How can a small helical protein grip a surface where greasy side chains lie among acidic groups and exposed backbone? That is the problem posed by this site on endoribonuclease YbeY from Gammaproteobacteria, approached here with a 66-residue minibinder. All structures and outcomes below are computed rather than measured, with each design judged at its predicted interface.

Target: MTATIELNDACPSHWAPDFDFCLRVLTTACQAVGLNRDVTVSLRFVDAEESLALNSTWREKNASTNVLSFRAEWPEELKDNLTSEPLGDIVICPIVVEAEAREQLKNLEDHWAHMLVHGFYHLIGYNHVTESESATMEALETECLKKLGISNPYLLV

Starting binder: NLSIETIREIIVEAFRRQLAKRPKPAIDRSMLYAAREVLRNAGATEQQVEDAIDELLALYYEHKNQ

Q: Relative to the starting binder, would valine in place of Ser30 and threonine in place of Val38 be expected to raise or lower binding?

A: Raise it greatly, by prediction, and both edits carry forward. In the binder's second helix, Val30 keeps serine's packing against the target's Pro86 and Gly88 and adds Thr40, while a hydrogen bond to Gly88 gives way to one with Asp89. Thr38 stays against target Asn81 but trades Trp74 and Leu82 for Leu78. Neither edit can be credited alone.

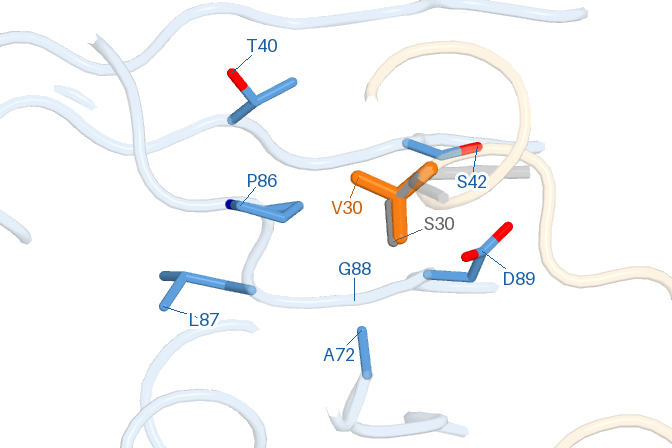
Valine (orange) in place of Ser30 (gray), with target residues in blue, including Thr40, Pro86, Gly88 and Asp89. In every panel, a dashed line is a polar contact in that particular model; the description keeps to bonds found in a majority of the models.

Q: What is the binding consequence of valine in place of Tyr33?

A: Sharply reduced predicted binding. Tyrosine, on the second helix, lies against the target's Glu6 and Thr40, whereas valine only grazes Glu6. The smaller side chain probably leaves these strands poorly covered.

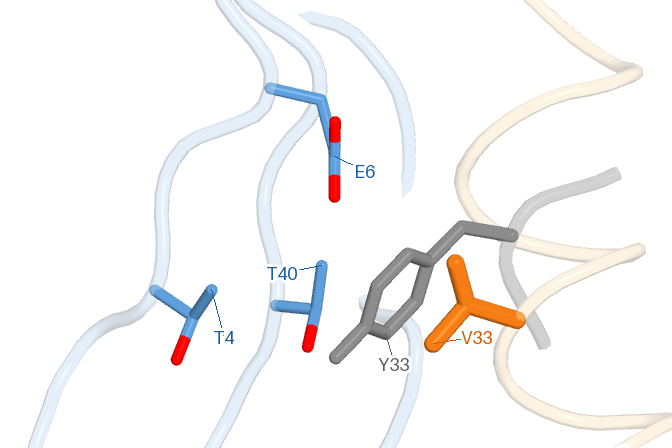
Valine in place of Tyr33, near target Thr4, Glu6 and Thr40.

Q: True or false: asparagine in place of Asp28, with glutamate in place of Leu57, would boost affinity.

A: False; modelled affinity goes down. In the binder's loop, Asn28 removes a negative charge near target Asp89 and hydrogen-bonds to the backbone of target Phe70. Position 57, on the third helix, makes no lasting contact either way. The binder's Arg22 loses its hold on target Phe70 and Arg71, which may outweigh the gains.

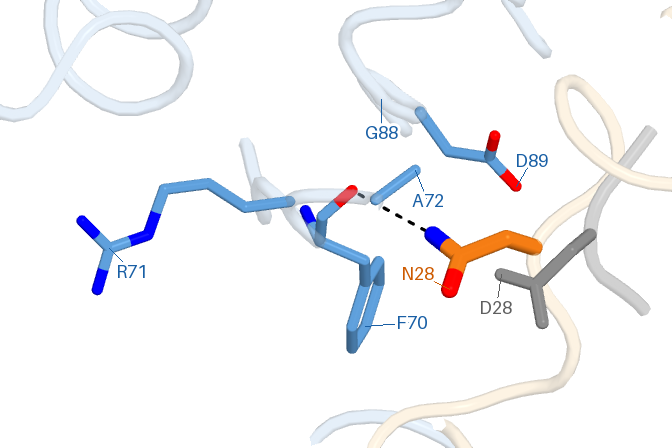
Asparagine in place of Asp28, near target Phe70, Arg71 and Asp89.

Q: How does tyrosine in place of Arg22, with leucine in place of Pro23, look for binding?

A: Poor; predicted binding deteriorates. Tyr22 preserves arginine's contacts and adds target Trp58. Its loop neighbour Pro23, however, nestles against the target's Leu54, Thr57, Trp58 and Phe70, while leucine merely brushes Thr57. That lost packing is a plausible cause, though the edits are not separated.

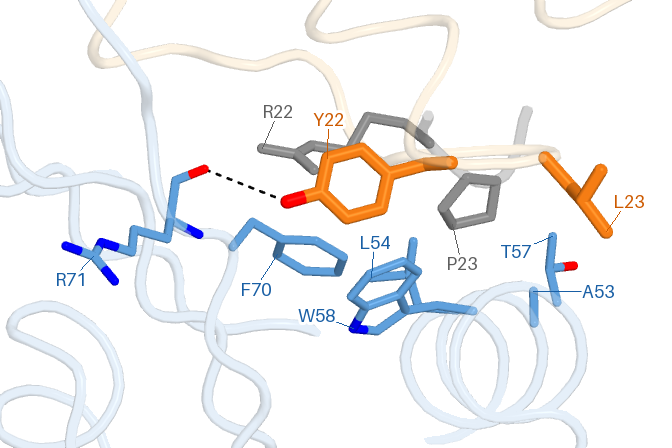
Tyrosine in place of Arg22 and leucine in place of Pro23, near target Leu54, Thr57, Trp58 and Phe70.

Q: Does glutamate in place of Gln18, with methionine in place of Arg22, improve binding?

A: No, a regression is predicted. On the first helix, Glu18 moves a hydrogen bond from the backbone of target Arg71 to that of Glu73, bringing two acids together. Met22 gives up target Phe70 and Arg71 for Trp58. Either change could be costly.

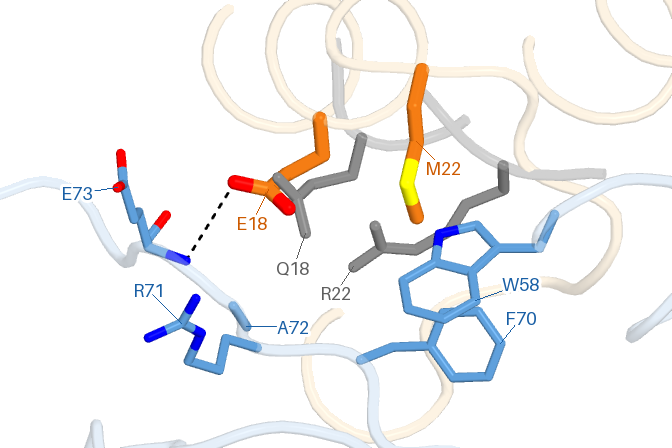
Glutamate in place of Gln18 and methionine in place of Arg22, near target Trp58, Phe70, Arg71 and Glu73.

Q: In which direction does glycine in place of Pro25 shift affinity?

A: Neither direction; computed affinity is about the same. This loop proline rests on the target's helical Ala53 and Leu54, and glycine makes no steady contact, so that packing seems to contribute little.

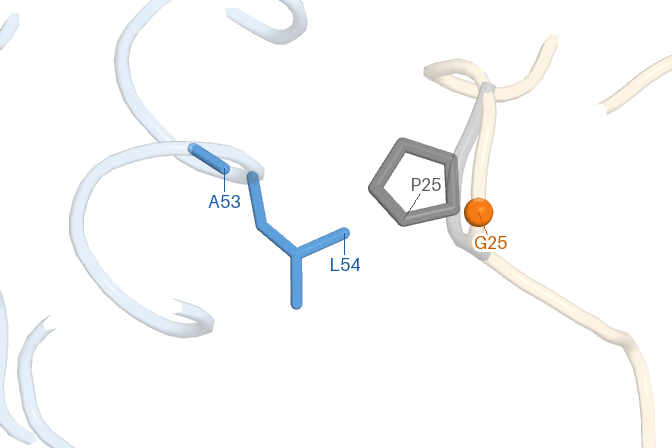
Glycine in place of Pro25, near target Ala53 and Leu54.

Q: Relative to the best design so far, would tyrosine in place of Ile7 raise or lower binding?

A: Neither; binding is expected to stay roughly level. On the first helix, tyrosine keeps the contact with target Leu78 and adds packing and a hydrogen bond to Asn81. The binder's Thr38 loses Leu78, perhaps cancelling the gain.

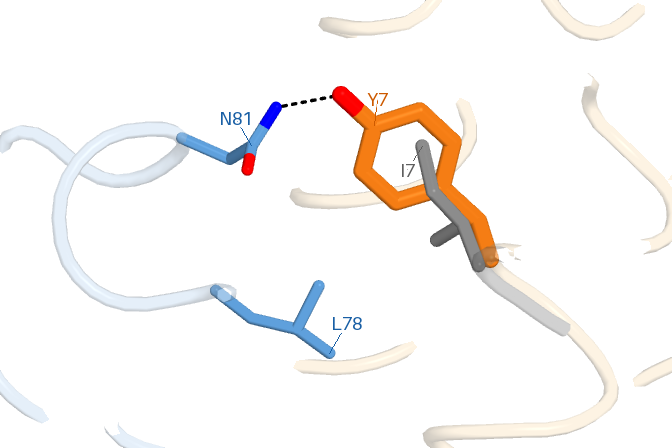
Tyrosine in place of Ile7, near target Leu78 and Asn81.

Q: What does methionine in place of Ile10 mean for binding?

A: Much weaker predicted binding. From the first helix, isoleucine meets Pro75, Glu77 and Leu78 in a target loop, but methionine misses Pro75. A branched side chain may fit here better than a flexible one, and new salt bridges elsewhere do not compensate.

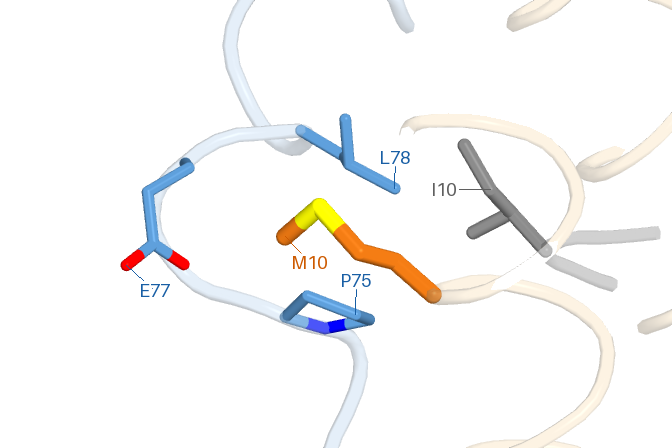
Methionine in place of Ile10, near target Pro75, Glu77 and Leu78.

Q: True or false: leucine in place of Ile27 would boost affinity.

A: False; computed affinity falls. Either loop residue only skims target Asp89, so direct contacts do not explain it. The binder's Pro23, Pro25 and Arg29 each lose some packing, suggesting a shift in the loop.

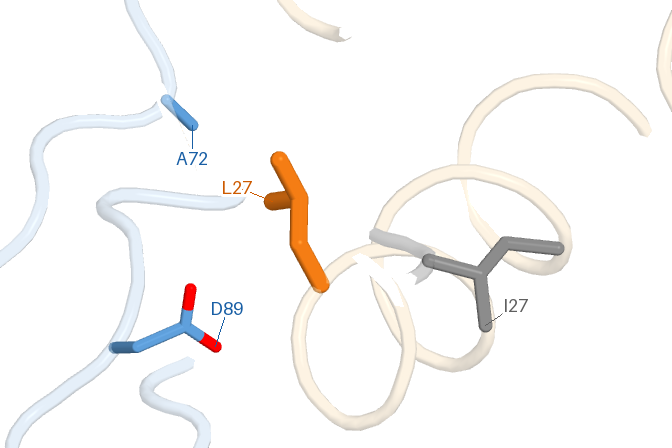
Leucine in place of Ile27, with the old binder laid onto the new pose, near target Ala72 and Asp89.

Q: How does proline in place of Asp28, with valine in place of Tyr33, look for binding?

A: Promising: predicted binding improves, and both edits carry forward. Pro28 removes the like charge beside target Asp89, which it scarcely touches, and the binder's Arg22 forms a salt bridge to that acid. Val33 sits against target Glu6 but lacks tyrosine's reach to Thr40. Since that valine alone fares badly, proline appears responsible. It may help by stiffening the loop, as the variant with uncharged Asn28 brings no benefit.

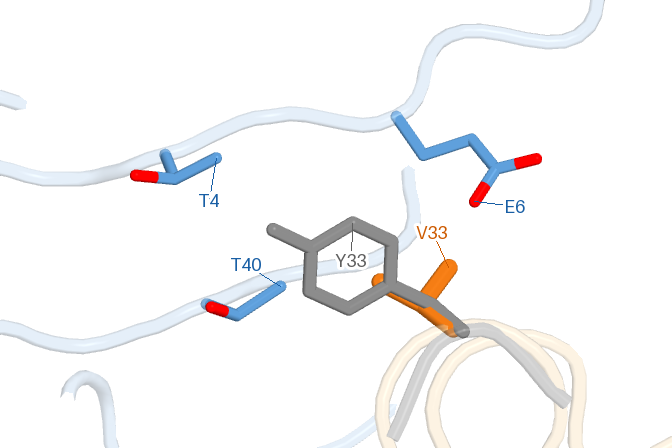
Valine in place of Tyr33, beside target Thr4, Glu6 and Thr40.

Q: Is alanine in place of Gln18, with phenylalanine in place of Pro23, an improvement?

A: No, modelled binding regresses. Alanine cannot make glutamine's hydrogen bonds to the target backbone at Arg71 and Glu73. Phe23 lies on target Thr57 and Trp58, abandoning proline's contact with Phe70. Either loss may matter.

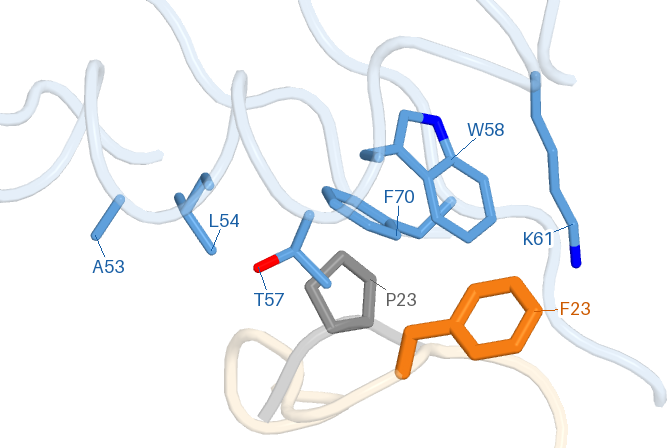
Phenylalanine in place of Pro23, near target Thr57, Trp58 and Phe70.

Q: Which way does valine in place of Asn41 move affinity?

A: Neither way; predicted affinity hardly changes. This second-helix position swaps a hydrogen bond to the backbone of target Asn81 for packing against the same residue, apparently an even trade.

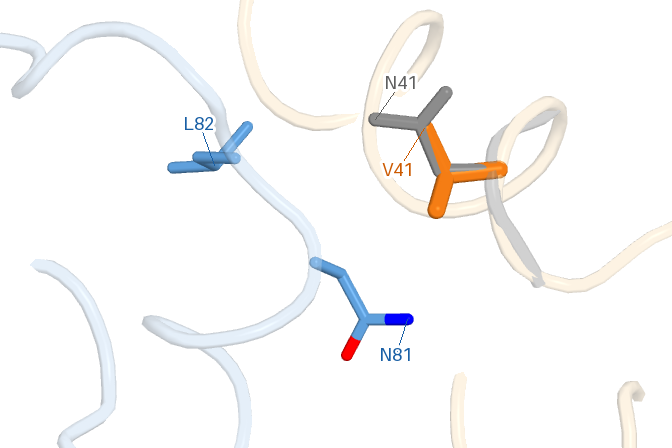
Valine in place of Asn41, near target Asn81 and Leu82.

Q: With Pro28 and Val33 now in the binder, would leucine in place of Ile27 raise or lower binding?

A: Raise it, the prediction says, and the edit carries forward. Both side chains again just brush target Asp89, leaving the gain unexplained by contacts. The neighbouring proline may alter which shape the loop accommodates.

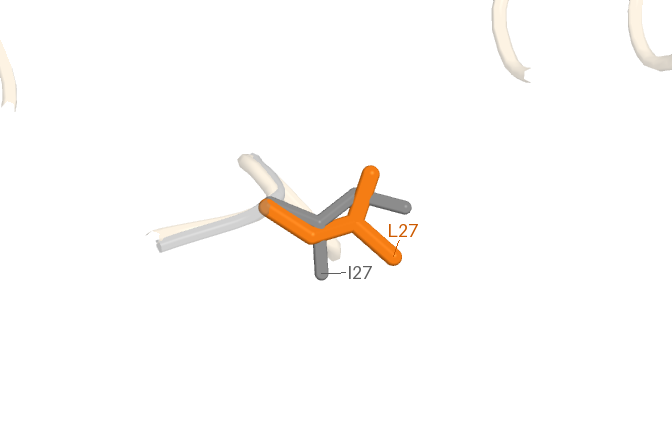
Leucine in place of Ile27, with no target residue close enough to be drawn.

Q: What is the consequence of arginine in place of Glu37?

A: Essentially unaltered predicted binding. On the second helix, glutamate touches target Leu82 and hydrogen-bonds to Thr83. Arginine instead forms a salt bridge with target Glu6 and a hydrogen bond to Thr40, an arrangement of seemingly similar worth.

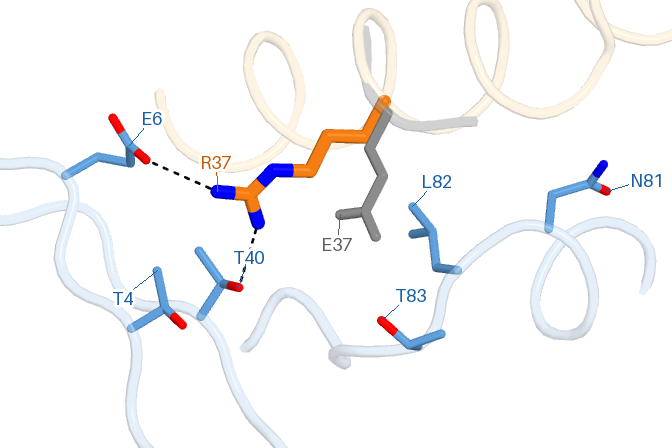
Arginine in place of Glu37, near target Glu6, Thr40, Leu82 and Thr83.

Q: True or false: valine in place of Ile7, with glutamate in place of Pro28, would boost affinity.

A: False; predicted affinity drops steeply. Val7 still meets target Leu78, while Glu28 loses proline's faint contact with target Asp89. Giving up rigidity and returning an acid to the loop may be the cost, but the smaller Val7 could share the blame.

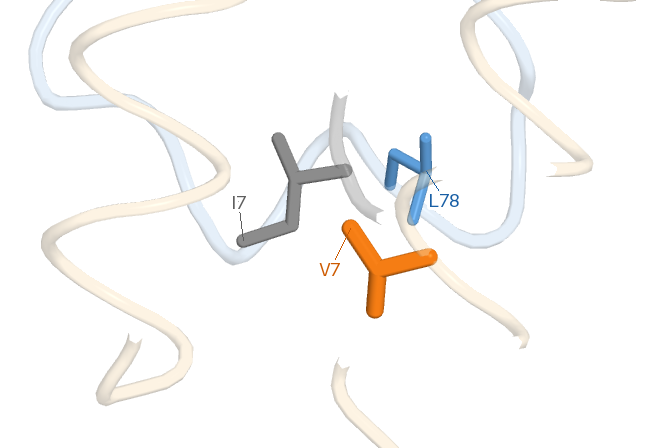
Valine in place of Ile7, near target Leu78.

Q: How does glutamate in place of Gln18, with glutamate in place of Tyr61, look for binding?

A: Unremarkable, with computed binding about unchanged. In the best design so far, Gln18 only grazes the target's Arg71, Ala72 and Glu73, so there may be little to lose. Glu18 settles against target Ala72, and position 61, on the third helix, has no stable contact before or after.

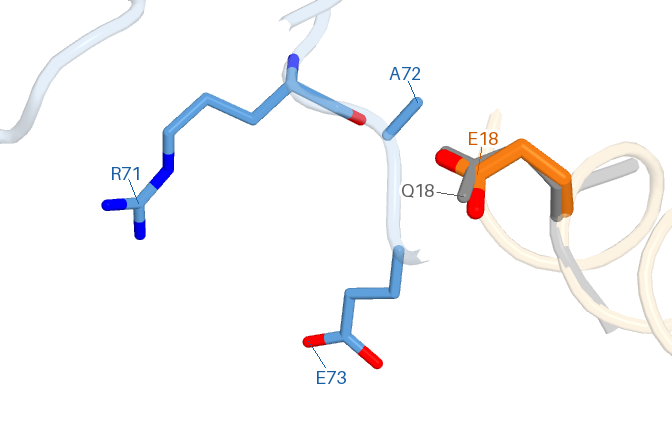
Glutamate in place of Gln18, near target Arg71, Ala72 and Glu73.

The best design overall carries Leu27, Pro28, Val30, Val33 and Thr38. It is predicted to bind far better than the start, with a confidently modelled interface.

Final binder: NLSIETIREIIVEAFRRQLAKRPKPALPRVMLVAARETLRNAGATEQQVEDAIDELLALYYEHKNQ

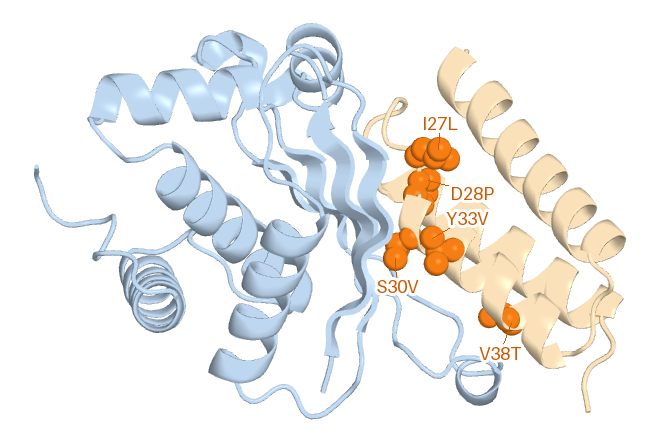
The whole final complex, with the target pale blue, the binder pale orange and side chains that differ from the start as orange spheres.

The predictions favor a binder that covers the target's Trp74, Pro75 and Leu78 with nonpolar side chains, supplied here by Ile7, Ile10, Ile11, Ala14 and Met31. On the second helix, they favor the compact, branched pair of Val30, by target Pro86 and Gly88, and Thr38, by target Leu78 and Asn81. The binder's positive Lys21 and Arg22 meet target Glu73 and Asp89, and its Arg22 and Pro23 cover target Phe70. The loop does best with proline at 28, and Leu27 helps only in the design containing Pro28 and Val33.

Binder positions 7, 25, 37 and 41 tolerate the single edits tried. The predictions argue against methionine at 10 and against valine at 33 without Pro28. Less certainly, because those edits come in pairs, they also discourage an acid at 28 and replacing Arg22 or Pro23.